The site on YqbN, an uncharacterized protein from Bacillus subtilis, posed a mixed chemical problem. Its aromatic and aliphatic side chains lay among carboxylates, amides and a few basic groups, so a binder had to cover nonpolar surface while leaving polar neighbours with partners or access to water.

Target sequence: MSEKQNEKVYDLSFFMPGQTIEAEEVEVPISKRFVDKEGNVVPFIFKAITTERIDELEKENTTYKNVKGRGRVKELDSQRFYARIAVETTVYPNFKAKELREAYKTEDPVEVAKRVLSVGGEYANWLNKAIEINGFDDDLEDLEEAAKN

Starting design, a 92-residue helical minibinder: SSATQEFLERKAREAIRQLRAARTQSERRAYVFYFIMDFIHAFRDSPDEVRGAAPHLLGSVAEISRIVRASGDRKLDAKFERFRRVVEFMAQ

The predicted pose of the binder on its target:
Amino acid sequence: MSEKQNEKVYDLSFFMPGQTIEAEEVEVPISKRFVDKEGNVVPFIFKAITTERIDELEKENTTYKNVKGRGRVKELDSQRFYARIAVETTVYPNFKAKELREAYKTEDPVEVAKRVLSVGGEYANWLNKAIEINGFDDDLEDLEEAAKN
Amino acid sequence: SSATQEFLERKAREAIRQLRAARTQSERRAYVFYFIMDFIHAFRDSPDEVRGAAPHLLGSVAEISRIVRASGDRKLDAKFERFRRVVEFMAQ
Repeated sequence: MSEKQNEKVYDLSFFMPGQTIEAEEVEVPISKRFVDKEGNVVPFIFKAITTERIDELEKENTTYKNVKGRGRVKELDSQRFYARIAVETTVYPNFKAKELREAYKTEDPVEVAKRVLSVGGEYANWLNKAIEINGFDDDLEDLEEAAKN
Repeated sequence: SSATQEFLERKAREAIRQLRAARTQSERRAYVFYFIMDFIHAFRDSPDEVRGAAPHLLGSVAEISRIVRASGDRKLDAKFERFRRVVEFMAQ
């Protein structure tokens, strides 16, 4: 009798491991300077990284500084943080690849990307696209709501 | 002033310097994004300190808005105007 209550039962099967669609790879022609042997522009391939990985990168690029008489501040190196997100978001070209690091004479994949994307606006275009793919555009809306409260 | 205020004031000066040197709209979009995110990350960590810093950022935020508007990027201008309104609200 009491057990016949109309409880809403939500089917969780659509959210189970192995049942969800993986993040999509997206082709983006970052610059016309990258062409194949036929003269066709070679696009970059991007794929969003996990929120867990983004959190790890944030921690790796955050320091705490004590300002005498004024307390402690959490300082994010935002330029490096987002550049590292962009490197890991970039499936192709792989800026971590040994071949590219040797060719551009640096062990830092962020510096490889800067040296590959060396013509005006290319590096910034690449960063802006990686930021968009990982969904960072929503953070301002959250700030607007939080400020009202 | 608090450590958060000094951090955000330094980041605002950096953003202004970068924006004045920028030669492309893509660069301006990146530099504005960095500053907004520096503010958001600071707010998430220390919201009361950021609210207290907001009055001290009004001048810098106005200068960033002037540079962005002068660049002619209407989308970036609209985005930064949304951010400027948040800072102004916190400063009251």

All structures and binding effects described here were predicted by computation, and none was measured. Each candidate was made from the incumbent, the best design up to that point, and compared with it.

## Candidate 1

Mutating S to E at position 2 and A to Y at position 30 gave a design that ranked far lower. Y30, in helix 2, reached target L127, while E2 only grazed target R70, as the serine had. Binder A3 and E6 lost their backbone hydrogen bond and salt bridge, respectively, to R70. The bulky ring may have displaced the binder, but neither mutation was tested alone.

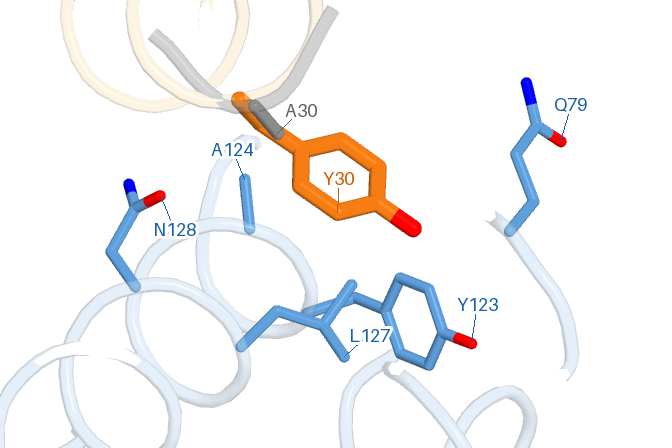
A to Y at position 30 beside target L127 and N128, with the old side chain gray, the new one orange and target residues blue. Here and below, any dashes link polar atoms that lie close in one sampled model; the text goes by what most predictions agree on, which may be fewer bonds.

## Candidate 2

With A to P at position 3 and M to Q at position 37, the candidate ranked higher and became the incumbent. P3 lay against target V67, R70 and V73, without the alanine's backbone hydrogen bond. Where methionine had only touched target Y82 and D139, Q37 hydrogen-bonded to both. An amide plausibly suited these polar groups, although the proline could equally have contributed.

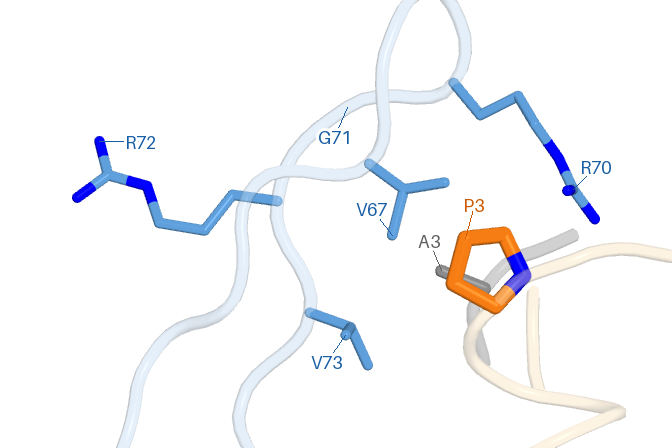
A to P at position 3, with target V67, R70 and V73.

## Candidate 3

Y to L at position 34, paired with Q to G at position 37, ranked lower. L34 retained the tyrosine's contacts with target S78, Q79 and Y82. Glycine, lacking a side chain, gave up the hydrogen bonds to target Y82 and D139, a loss that may have gone uncompensated in this background.

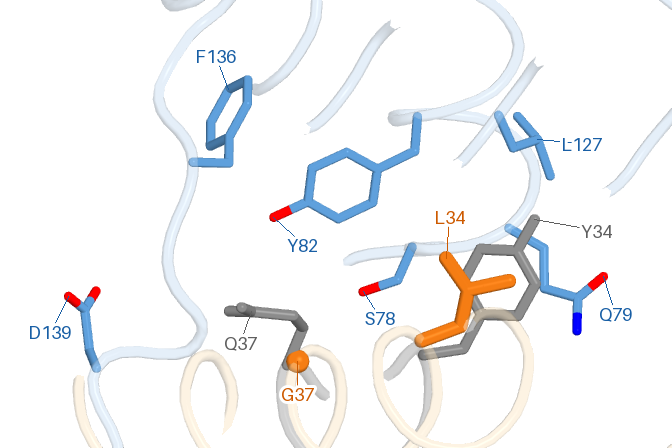
Y to L at position 34 and Q to G at position 37, with target S78, Q79, Y82 and D139.

## Candidate 4

Changing A to L at position 30 and F to Y at position 33 left the ranking essentially unchanged, and the incumbent stayed. L30 gained packing against target A124 and L127. Y33 kept target Y82 and I131 but lost F136, and binder Q37 and H41 stopped hydrogen-bonding to Y82. Gains and losses may have cancelled.

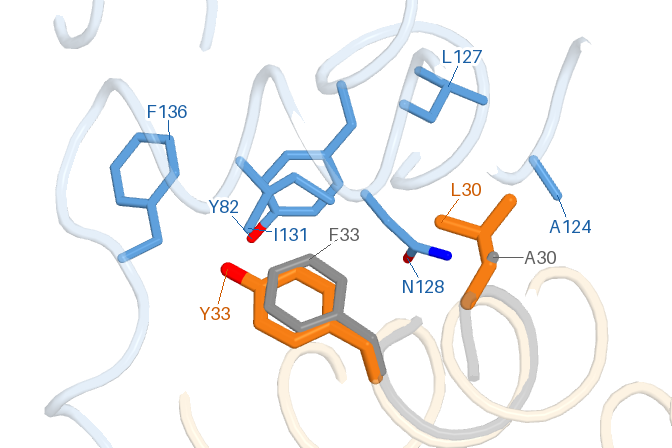
F to Y at position 33 and A to L at position 30, with target Y82, A124, L127 and I131.

## Candidate 5

A design carrying S to D at position 26 and Q to G at position 37 was far less likely to bind, by the model. D26 reproduced the serine's contacts with target A124, N125 and N128. G37 again forfeited the glutamine's hydrogen bonds, and binder S1 and E6 lost their polar links to target R70, which together could account for the decline.

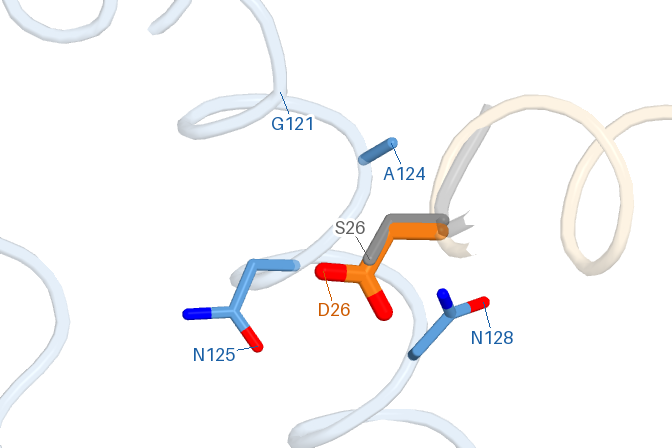
S to D at position 26, with target A124, N125 and N128.

## Candidate 6

S to D at position 26, F to Y at position 33 and Q to G at position 37 together ranked higher, and all were carried forward. Y33 left target Y82, lay against N128, I131, E132 and F136, and hydrogen-bonded to E132. D26 kept the serine's contacts, while G37 only brushed the target.

Only the hydroxyl at position 33 distinguished this design from candidate 5, so it was decisive in this background. The same tyrosine had not reached target E132 in candidate 4, suggesting that its value depended on neighbouring residues, perhaps on room left by the glycine.

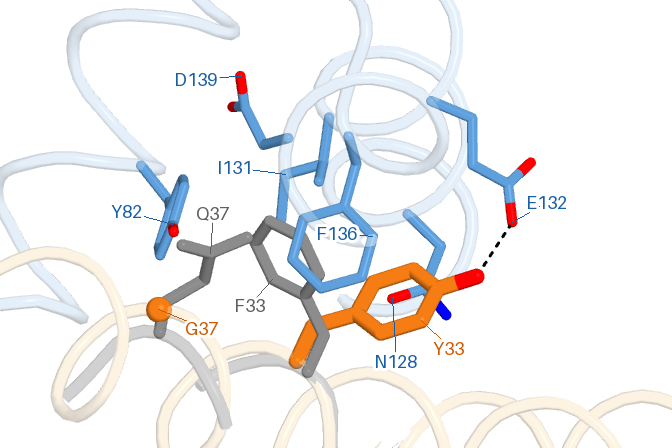
F to Y at position 33 and Q to G at position 37, with target Y82, I131, E132 and F136.

## Candidate 7

Reverting P to A at position 3 while mutating K to R at position 79 produced a much lower rank. A3 regained its backbone hydrogen bond to target R70. In helix 4, R79 lost the lysine's contact with target F136 and exchanged a salt bridge to D137 for a bond to its backbone. Binder Y33 also lost its hydrogen bond to target E132, possibly outweighing the N-terminal gains.

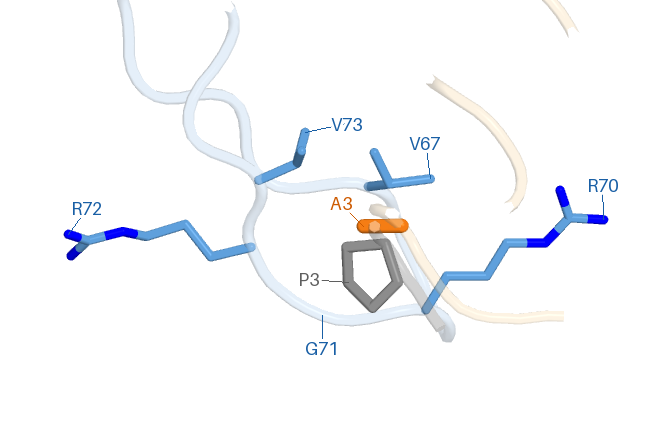
P to A at position 3, with target V67, R70, R72 and V73.

## Candidate 8

This candidate combined Y to F at position 33, Y to L at position 34 and G to Q at position 37, and it ranked lower. Q37 recovered a hydrogen bond to target Y82, and L34 added contact with target S78. F33, however, shifted back to Y82 and away from target N128, E132 and F136, consistent with the hydroxyl having held the ring in place.

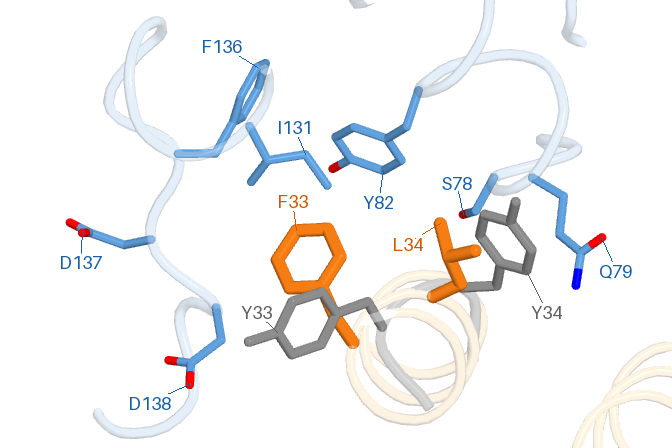
Y to F at position 33 and Y to L at position 34, with target Q79, Y82, I131 and D138.

## Candidate 9

D to S at position 26, K to R at position 79 and R to Q at position 82 probably made binding less likely, by the model. S26 matched the aspartate's contacts, and R79 added a salt bridge to target E132 while leaving L140. Q82 replaced a salt bridge to target E144 with hydrogen bonds to E141 and E144. Removing a positive charge beside this acidic stretch may have been unfavorable.

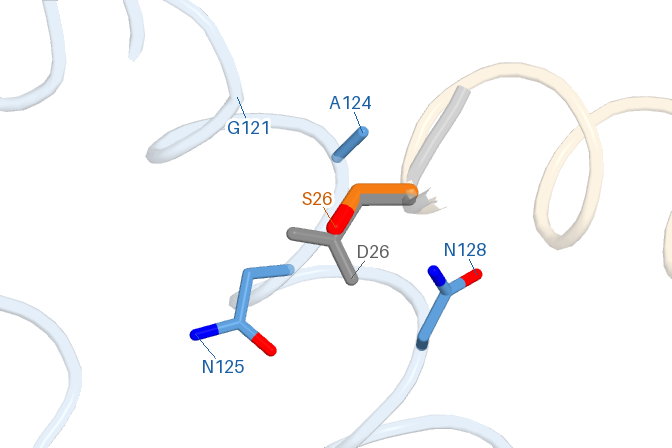
D to S at position 26, with target A124, N125 and N128.

## Candidate 10

The design with S to W at position 2, A to N at position 30 and R to H at position 51 ranked far lower. W2 settled against target R70, and N30 bonded to the backbone of target A124, replacing the alanine's backbone bond to N128. The shorter H51 lost the arginine's hydrogen bonds to the backbone of target A146 and A147. That loss, or the weakened hold of helix 2 on N128, could explain the result.

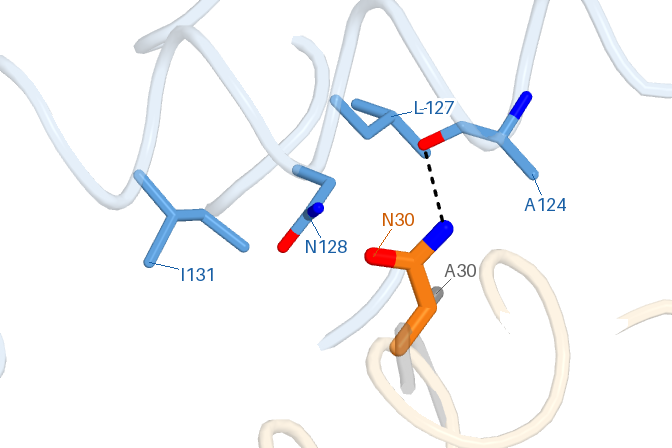
A to N at position 30, with target A124, L127 and N128.

## Candidate 11

After mutation of S to Y at position 2 and D to A at position 26, binding was predicted to be much less likely. Y2 reached target K65 and E75, and A26 preserved the aspartate's contacts, so the mutated sites offered no clear explanation. Elsewhere, binder E6 lost its salt bridge to target R70, and binder R29 left target N128.

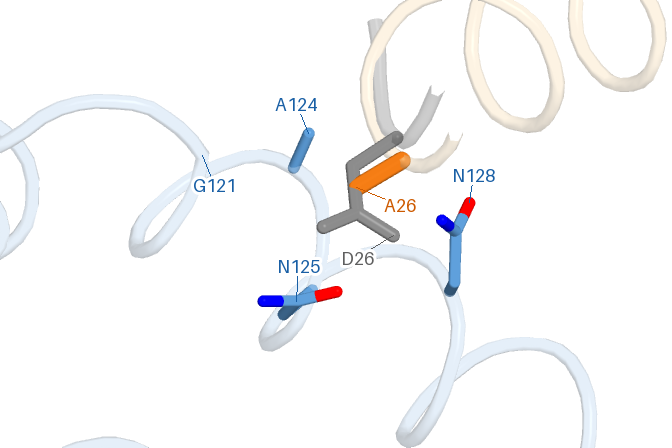
D to A at position 26, with target A124, N125 and N128.

## Candidate 12

Introducing P to Y at position 3, Y to I at position 33 and H to Y at position 41 lowered the rank sharply. Y3 gained a hydrogen bond to target E75, and Y41 added contact with target L76. I33 touched only target Y82 and I131, abandoning N128, E132 and F136. A short branched chain presumably could not replace the tyrosine's reach and hydroxyl, though its effect was not isolated.

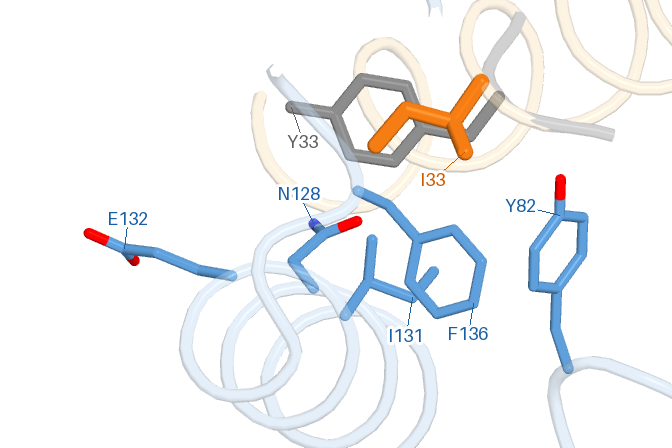
Y to I at position 33, with target Y82, I131, E132 and F136.

## Candidate 13

R to K at position 10, D to S at position 26 and Y to N at position 33 ranked far below the incumbent. Despite keeping the charge, K10 lost the salt bridge to target E75, perhaps because lysine is shorter. N33 retained only a glancing contact with target N128, whereas S26 matched the aspartate's contacts. Either loss could have mattered.

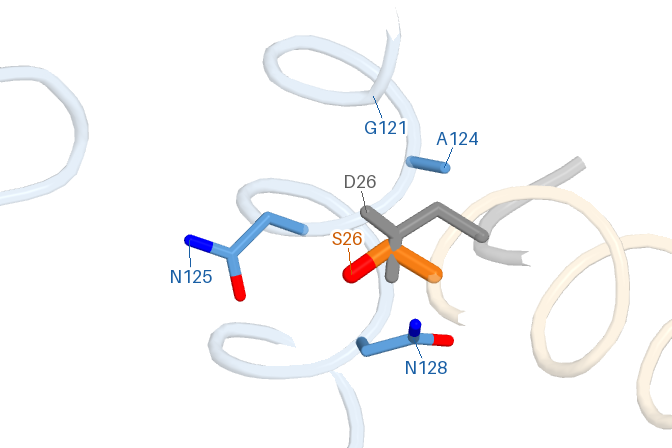
D to S at position 26, with target G121, A124, N125 and N128.

## Candidate 14

With A to L at position 30, Y to L at position 34 and K to L at position 79, the design ranked higher and replaced the incumbent. L30 covered target A124 and L127 while keeping the backbone hydrogen bond to N128. L34 added target S78 to its Q79 and Y82 contacts. L79 kept target F136 but lost L140 and the salt bridge to D137, which binder R82 took over. Better nonpolar packing was a plausible cause, although L30 and L34 had each appeared earlier in candidates that brought no improvement.

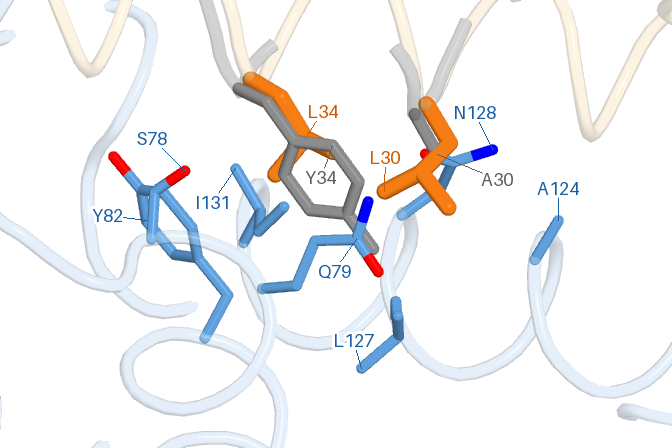
Y to L at position 34 and A to L at position 30, with target S78, Y82, A124 and L127.

## Final design

Candidate 14 was the best overall and ranked far higher than the start. It carried P3 from candidate 2, D26, Y33 and G37 from candidate 6, and its own L30, L34 and L79.

Final sequence: SSPTQEFLERKAREAIRQLRAARTQDERRLYVYLFIGDFIHAFRDSPDEVRGAAPHLLGSVAEISRIVRASGDRKLDALFERFRRVVEFMAQ

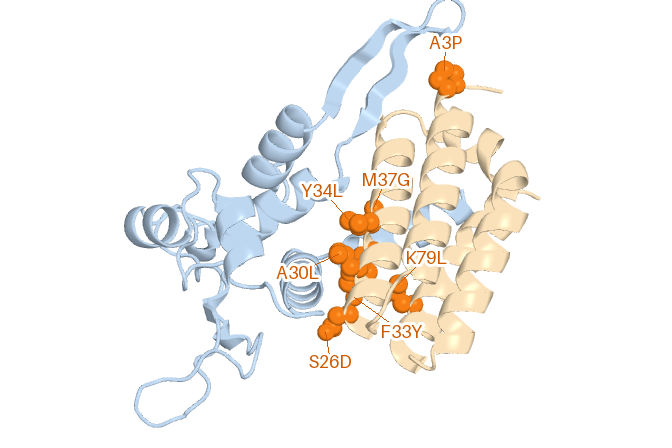
The final complex, with the target pale blue, the binder pale orange and side chains that differ from the start as orange spheres.

The predictions favored a binder whose second helix combined nonpolar packing with well-placed polar groups. Tyrosine at position 33, accompanied by D26 and G37, spanned target I131 and F136 and bonded to E132. Leucines at positions 30, 34 and 79 were favored as a set, and proline at position 3 lay against target V73. Binder F39, I40, F43, F83 and V86 surrounded target L143, although they were never varied. Around this core, the preferred design paired binder E6, R10, R44 and R82 with target R70, E75, D139 and E144, respectively, and used binder R51 to reach the target backbone.

The predictions disfavored combinations that replaced Y33, shortened the arginines at positions 10 or 51 (and probably 82), enlarged position 2, or placed tyrosine or asparagine at position 30. Glycine at position 37 was favored only alongside Y33. Because mutations came in groups, these preferences applied most securely to combinations, and new local contacts often failed to help when established ones were lost elsewhere.